User: How does this starting nanobody sit on its target, a multi-ubiquitin domain-containing protein from Microbacterium?

Target: MSSTITEKVKNRVVSVTVNRKPVDLPDKHVTGRVIKESAIAQGVAIGLDFQLSEKKGAKFHPVADTDTITVQNGDEFRAVTGEDNS

Nanobody: QVQLQESGGGLVQPGGSLRLSCAASGRLYIILTMSWFRQAPGKEREFVATASLVSGNTFYADSVQGRFTVSRDNAKNTVYLQMNSLKPEDTAVYYCAILDFYSGDYSPIYWGQGTQVTVSS

In silico complex, binder last:
């Protein structure tokens, strides 16, 4: 049993929501692709072709697969099929 | 690279039980979750269950809640899926997946090759 590896990962994990479901992310600096794959692995019913956006106040900002963003606990995301985020 | 090996599939009667195993090996970095998915013929792959290796939390699809239990062996990077009260609609190829993050990875999710579960009298 490797409690040392578990503790290192715990210190890096950021918990967000995607489509109102909890999703743990492996680091605070992640790409949109990592966010979507993390959500899929944790049971969010989305596809990799969904458009991801982050809620900032009352507005959603699109996050491309290759965009690297900084996340913090409690950040909210939406992933929807091919729709504008307006 | 990362390799996943599923085992434990087979033929079982309705109401029966099976235990699947998934062992992860190779170049492992930061494994966040180990999860199970399944795909029946003519259907899209669907989520079954996940176990966080960080929190120990588990989460299940509604269709298997109360019947399936995911557990893990931290020392072996192995996750198990105990499937009880099996129904014909549980028939599918079951895939293990891990979320193994290395900084800069484009795609941190890795899939196994699958193991067949058939529930039929």
């Amino acid at each position: 049993m490797s409690s040392t590896i578990t503790e290192k990962v715990k210190n890096r994990v950021v918990s967000v929501t995607v489509n109102r479901k909890p999703v743990d992310l492996p680091d605070k600096h992640v790409t949109g692709r990592v966010i979507k794959e993390s959500a899929i692995a944790q049971g969010v019913a989305i596809g990799l072709d969904f458009q991801l956006s982050e809620k900032k106040g009352a507005k959603f900002h699109p996050v491309a697969d290759t965009d690297t963003i900084t996340v913090q606990n409690g950040d909210e995301f939406r992933a929807v099929t091919g729709e504008d985020n307006s | 690279q990362v390799q996943l090996q599923e085992s434990g599939g087979g033929l079982v009667q309705p109401g029966g039980s099976l235990r699947l195993s998934c062992a992860a090996s190779g170049r492992l970095y930061i494994i966040l979750t180990m999860s199970w998915f399944r795909q029946a013929p003519g259907k899209e792959r669907e989520f079954v269950a996940t176990a966080s290796l960080v929190s120990g939390n588990t989460f299940y699809a509604d269709s298997v809640q109360g019947r399936f239990t995911v557990s893990r062996d931290n020392a072996k990077n192995t996750v198990y899926l105990q499937m009880n009260s099996l129904k014909p609609e549980d028939t599918a190829v079951y895939y293990c997946a891990i979320l193994d993050f290395y900084s800069g990875d484009y795609s941190p999710i890795y899939w196994g090759q699958g193991t067949q579960v058939t529930v039929s009298s």

Reply: The structures and binding outcomes here are all predicted, not measured. Numbering runs sequentially along each chain, with no antibody scheme.

The nanobody's Ser35 and Thr50 hydrogen-bond to the backbone of target Ala41, with framework Phe37 and Phe47 against target Ile40 to Gly43. In CDR3, Ser107 and the Ile109 backbone bond to target Glu37. Nanobody Leu32 and Phe101 rest on target Pro26, while Ile30 and Val54 meet target Val9.

User: Taking that as the running best, what do the nanobody swaps Leu32→Phe and Phe59→His do?

Reply: The variant underperforms in silico. In CDR1, Phe32 trades target Pro26 for Val9, Val13, Asp24 and Leu25, while His59 only grazes target Gln42. Nanobody Ile109 loses its bond to target Glu37, which may offset the broader packing.

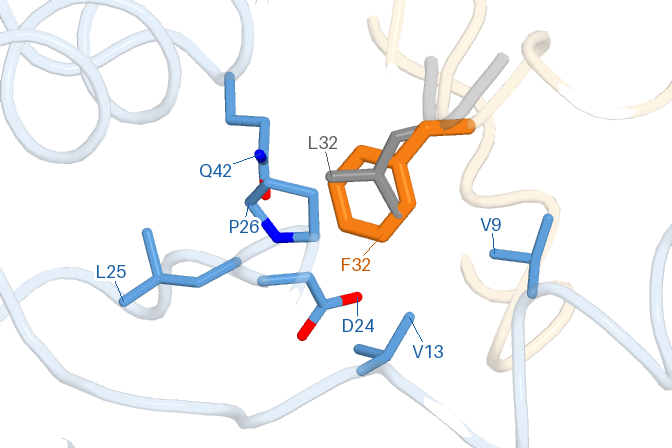
Leu32→Phe near target Val9, Val13 and Asp24 to Pro26, with the old side chain gray, the new one orange and target residues blue. In every panel, a dashed line is a polar contact in that particular model; a bond that most other predictions lack is treated as absent in the text.

User: What about Ile30→Tyr with Ser35→Arg?

Reply: That is a large predicted loss, and no reliable pose emerges. Ile30 lay against target Val9, and Ser35 bonded to the target's Ala41 backbone. Arginine may be too long for that spot, though either swap could be responsible.

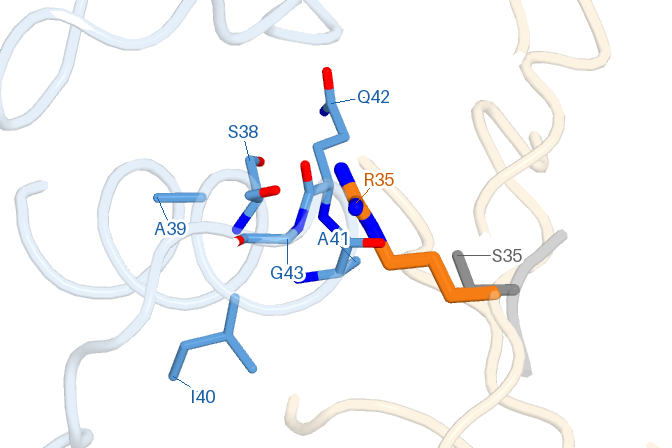
Ser35→Arg laid onto the earlier design's pose, beside target Ser38 to Gly43.

User: And Ser35→Arg with Thr50→Ser and Leu53→Asn?

Reply: These are expected to reduce affinity sharply, again leaving the pose uncertain. Both hydroxyl partners of target Ala41 change, along with a leucine that skimmed target Thr6. Suspicion of Arg35 grows, without proof.

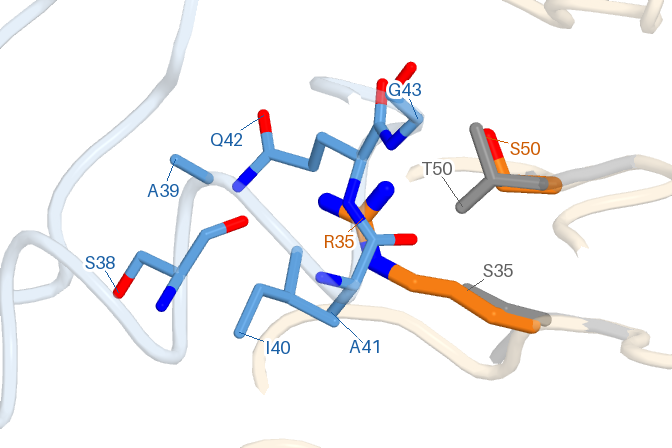
Ser35→Arg and Thr50→Ser laid onto the earlier design's pose, beside target Ser38 to Gly43.

User: How do Leu53→His and Val54→Gln fare in CDR2?

Reply: They are predicted to destabilize the complex severely, and the placement is unresolved. Val54 nestled against target Val9, Lys10 and Val13, so polar replacements may be a poor match for this largely greasy patch.

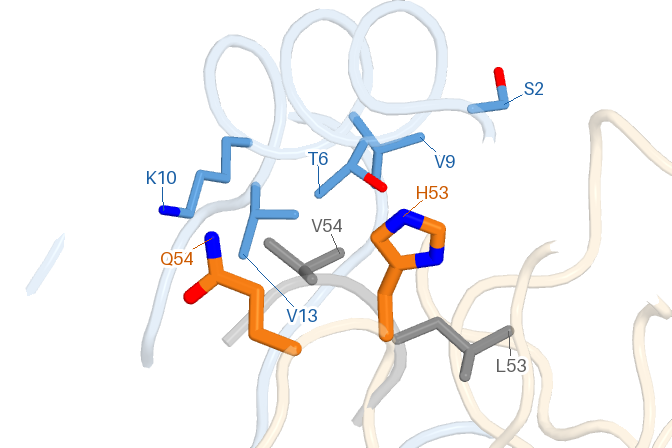
Val54→Gln and Leu53→His laid onto the earlier design's pose, near target Thr6, Val9, Lys10 and Val13.

User: What happens with Ser35→Tyr, Ser52→Gly and Tyr106→Gly?

Reply: The variant underperforms badly in silico and finds no convincing pose. A bulky ring replaces the serine bonded to target Ala41, and the tyrosine that lay on target Arg33 goes. Ser52 had no lasting contact. Crowding and looser loops are both plausible causes.

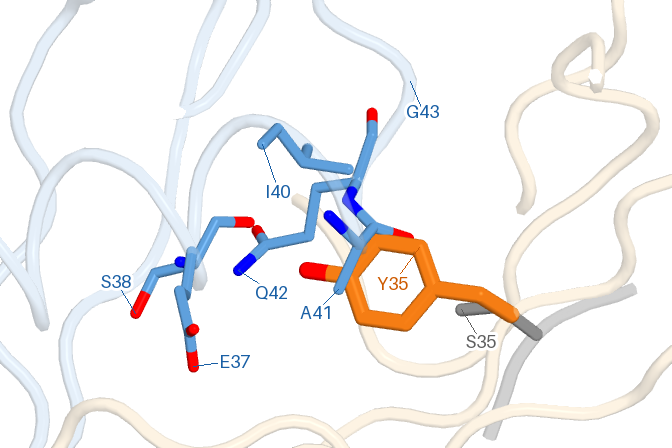
Ser35→Tyr laid onto the earlier design's pose, near target Glu37, Ser38 and Ile40 to Gly43.

User: How about Ser35→Thr with Phe59→Arg?

Reply: It is a predicted loss. Thr35 preserves the bond to target Ala41. Arg59 adds one to the target's Gly43 backbone but approaches target Lys21, where like charges may repel. Nanobody contacts with target Val9, Arg33 and Glu37 also thin out.

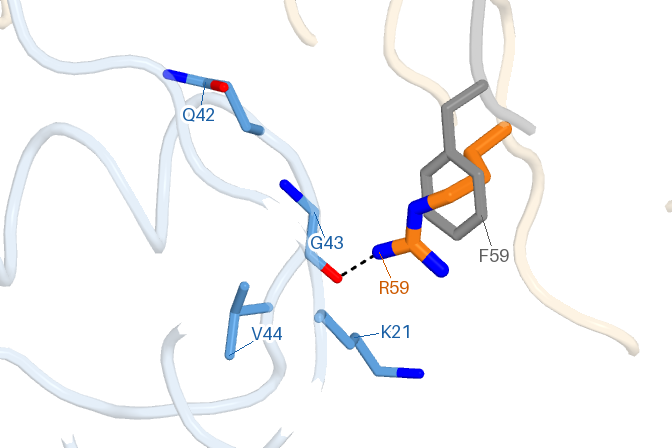
Phe59→Arg near target Lys21, Gln42, Gly43 and Val44.

User: What about Leu32→Phe, Phe101→Val and Pro108→Thr?

Reply: This is a large predicted gain, and all three swaps enter the running best. Phe32 spreads over target Val9, Val13, Asp24 and Leu25, this time keeping Pro26. Val101 retains only target Pro26, and Thr108 just brushes target Glu37. Nanobody Leu53 settles onto target Thr6 and Val9, and Leu99 onto Glu37.

Since Phe32 also appeared in a losing variant, context seems to matter. Trimming CDR3 may let the ring seat better.

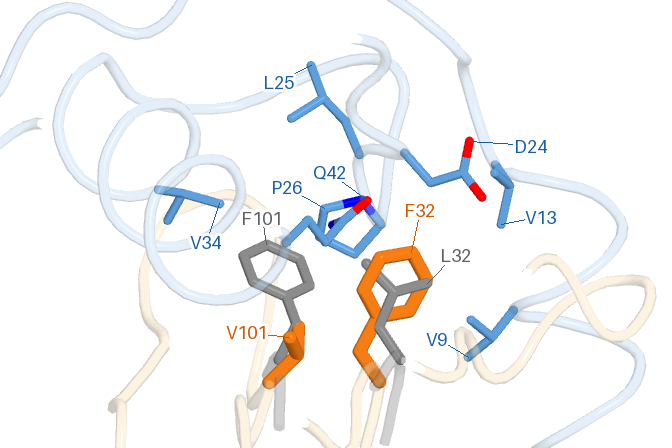
Leu32→Phe and Phe101→Val near target Val9, Val13, Asp24 to Pro26 and Val34.

User: From there, what do Phe32→Tyr, Thr33→Ser and Val54→Ala do?

Reply: They are expected to reduce affinity greatly. Tyr32 bonds to the target backbone at Asp24 and Leu25 but leaves Val13. Ser33 gives up target Gln42, and Ala54 gives up target Lys10. The new hydrogen bonds apparently cannot repay the lost packing.

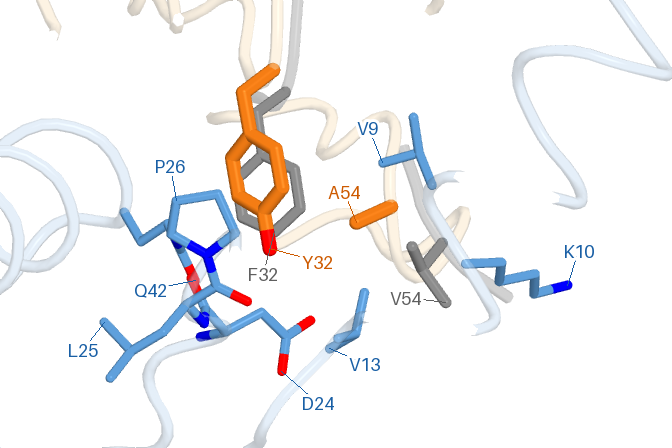
Phe32→Tyr and Val54→Ala near target Val9, Lys10, Val13 and Asp24 to Pro26.

User: And Phe32→Tyr with Leu99→Val and Ser103→Glu?

Reply: The predicted loss is large, with no dependable pose. Besides altering the ring, this shortens a leucine that lay along target Glu37, Ser38 and Ala41, and puts a charge near target Val34. Any of these might unsettle the fit.

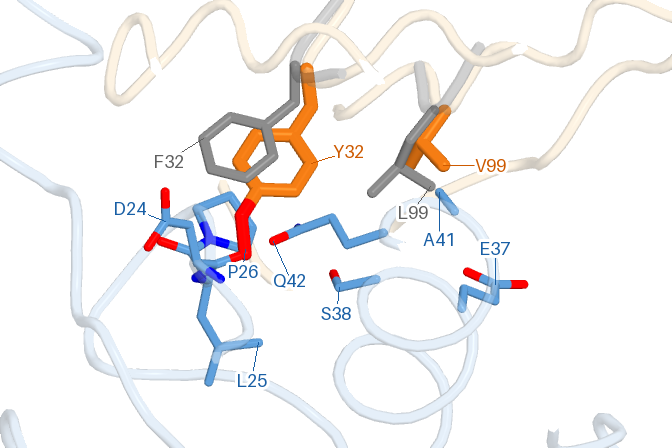
Phe32→Tyr and Leu99→Val with target Asp24 to Pro26, Glu37, Ser38 and Ala41.

User: What about Phe32→Leu with Leu53→Val?

Reply: The pair underperforms the running best in silico. Leu32 reaches only target Pro26, and Val53 falls away from target Thr6 and Val9. This nonpolar patch seems to favor side chains large enough to cover it.

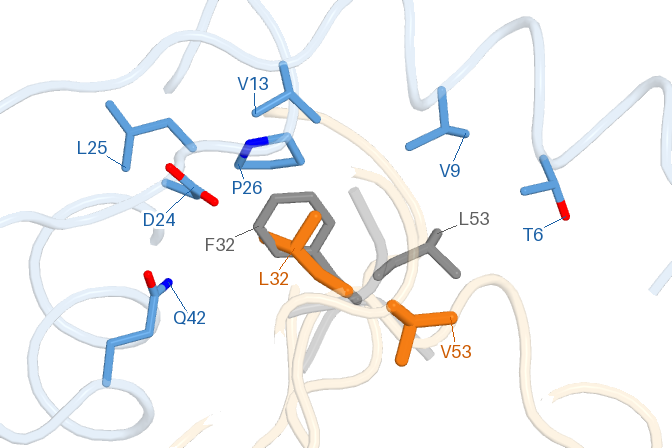
Phe32→Leu and Leu53→Val near target Thr6, Val9, Val13 and Asp24 to Pro26.

User: How do Phe32→Tyr, Thr50→Ser and Ser52→Leu compare?

Reply: They are predicted to destabilize the complex. Tyr32 keeps most of the ring's packing and bonds to the target's Leu25 backbone, while Leu52 gains target Asp24 and Gln42. However, Ser50 loosens from target Gln42, and nanobody Thr33 leaves it. Covering an aspartate with leucine may also cost hydration without supplying a polar partner.

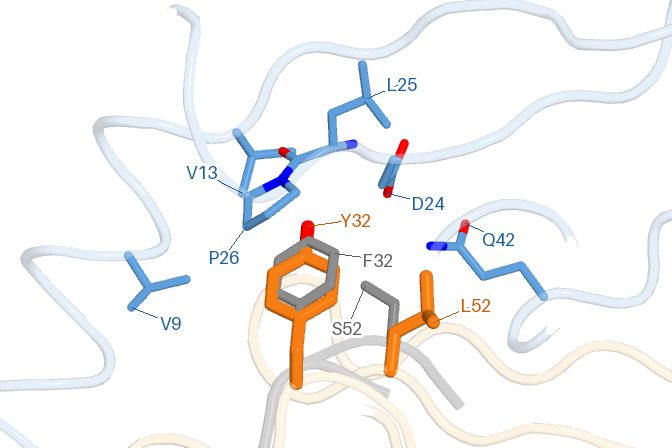
Phe32→Tyr and Ser52→Leu near target Val9, Val13, Asp24 to Pro26 and Gln42.

User: What do Ser52→Asn and Thr108→Ser do?

Reply: Predicted affinity is essentially unchanged, so neither is kept. Asn52 turns a glancing contact with target Asp24 into a hydrogen bond, but nanobody Leu53 leaves target Thr6 and Val9, perhaps cancelling the benefit. Position 108 stays peripheral.

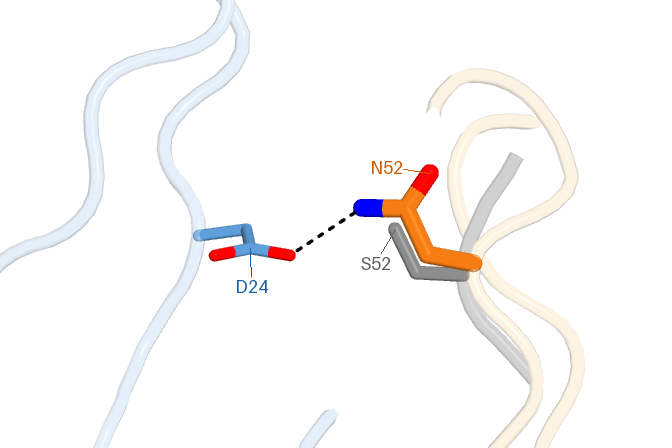
Ser52→Asn beside target Asp24.

User: And Phe59→Val, Ser107→Trp and Thr108→His?

Reply: That gives a predicted loss. Trp107 lies across target Arg33, Val34 and Glu37 but forfeits serine's bond to Glu37. Val59 loses the running best's contact with target Pro22, and His108 makes no stable contact. The added bulk apparently fails to compensate.

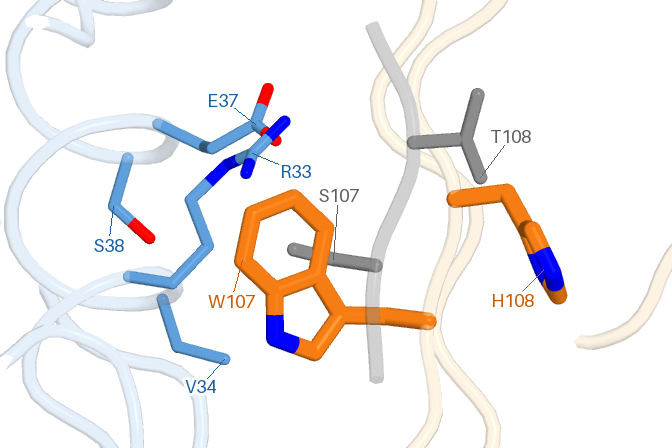
Ser107→Trp and Thr108→His near target Arg33, Val34, Glu37 and Ser38.

User: What about Phe32→Tyr with Thr50→Gly?

Reply: This is expected to reduce affinity substantially. Tyr32 bonds to the target's Asp24 backbone but stops packing against Val13 and Leu25. Gly50 abandons target Gln42, and nanobody Leu53 lifts away too. Every Tyr32 variant underperforms, suggesting the hydroxyl fits poorly, though it never appears alone.

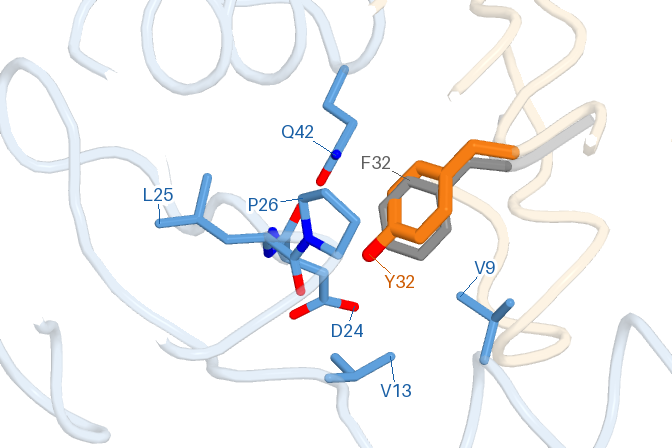
Phe32→Tyr near target Val9, Val13, Asp24 to Pro26 and Gln42.

User: How do Thr50→Pro, Phe59→Leu and Asp105→His fare?

Reply: They roughly tie in silico, so the running best stands. Pro50 loses target Gln42, suggesting that contact is dispensable, and Leu59 still covers target Pro22. His105 keeps aspartate's contact with target Thr31 and bond to Thr68, adding packing on the latter. Nanobody Leu53 loses its contacts.

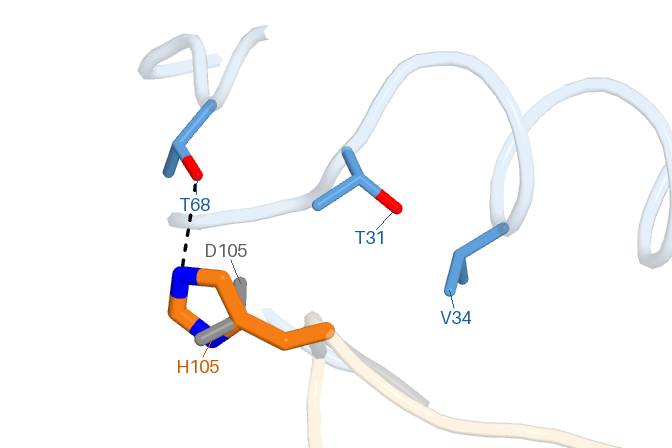
Asp105→His near target Thr31, Val34 and Thr68.

User: What about Ser52→Arg with Asp105→Leu?

Reply: The pair is expected to enhance affinity, and both join the running best. Where serine scarcely met target Asp24, Arg52 forms a salt bridge, also bonding to target Gln42 and the Pro22 backbone. Leu105 gives up the bond to target Thr68 but packs against both Thr31 and Thr68. Charge pairing and nonpolar contact could each contribute.

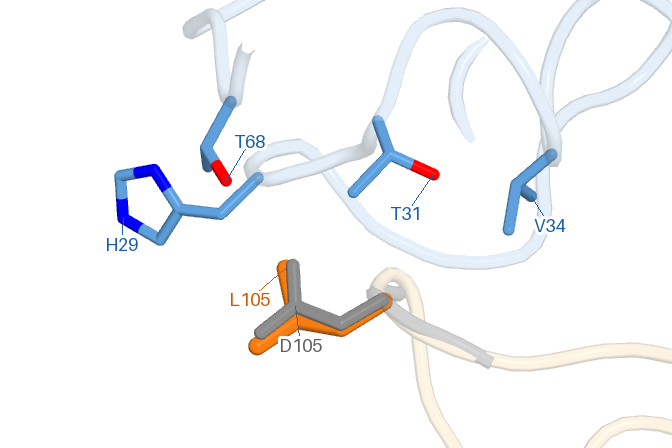
Asp105→Leu near target His29, Thr31, Val34 and Thr68.

User: And Ser35→Met, Arg52→Met and Gly104→His?

Reply: These are predicted to destabilize the complex strongly. Met35 touches target Ala41 without serine's hydrogen bond, and Met52 loses arginine's polar network, merely resting on target Gln42. His104 meets target Asp27 and His29 but drops glycine's backbone bond to Thr31. Packing seems a poor substitute for these polar links.

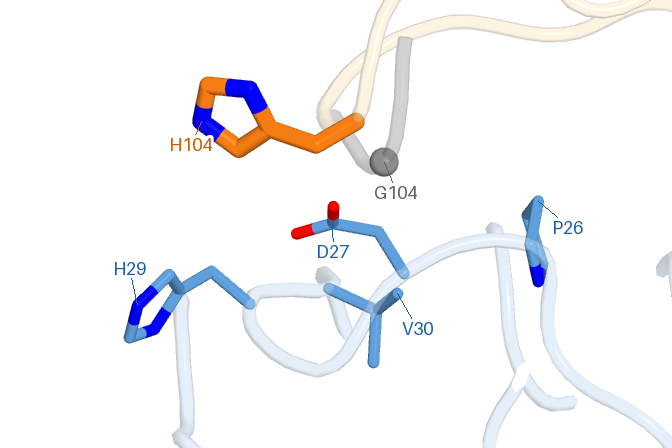
Gly104→His near target Pro26, Asp27, His29 and Val30.

User: Which design comes out best overall?

Reply: The one carrying Leu32→Phe, Ser52→Arg, Phe101→Val, Asp105→Leu and Pro108→Thr. It far outperforms the start in silico, with a confidently predicted interface.

Sequence: QVQLQESGGGLVQPGGSLRLSCAASGRLYIIFTMSWFRQAPGKEREFVATARLVSGNTFYADSVQGRFTVSRDNAKNTVYLQMNSLKPEDTAVYYCAILDVYSGLYSTIYWGQGTQVTVSS

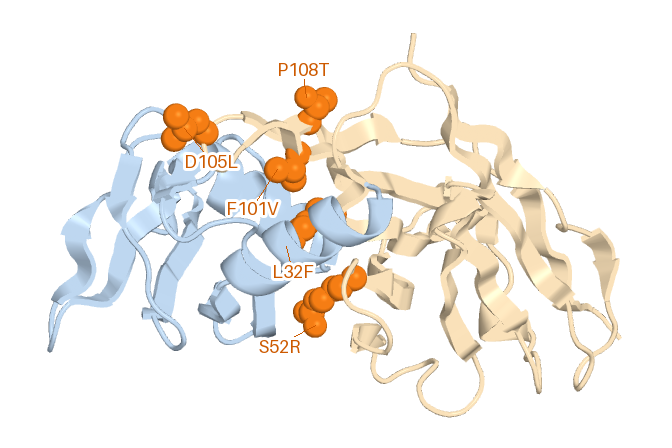
The whole final complex, with the target pale blue, the nanobody pale orange and side chains that differ from the start as orange spheres.

User: What does this target want from a binder?

Reply: The predictions favor nonpolar cover for the target's Val9, Val13 and Pro26 region: phenylalanine at nanobody position 32, supported by Ile30, Leu53, Val54 and a compact Val101. Nanobody Phe37, Phe47 and Leu99 line the target's Glu37 to Gly43 stretch, a hydrophobic residue at 59 covers target Pro22, and Leu105 suits target Thr31 and Thr68.

They also favor well-placed polar partners: Arg52 for target Asp24, a small Ser35 for the target's Ala41 backbone, Ser107 for target Glu37, and Gly104 for backbone pairing with target Thr31.

They disfavor bulk at nanobody position 35, tyrosine at 32, smaller or polar residues at 53 and 54, and positive charge near target Lys21. Because the swaps all come in combination, each individual preference remains an inference.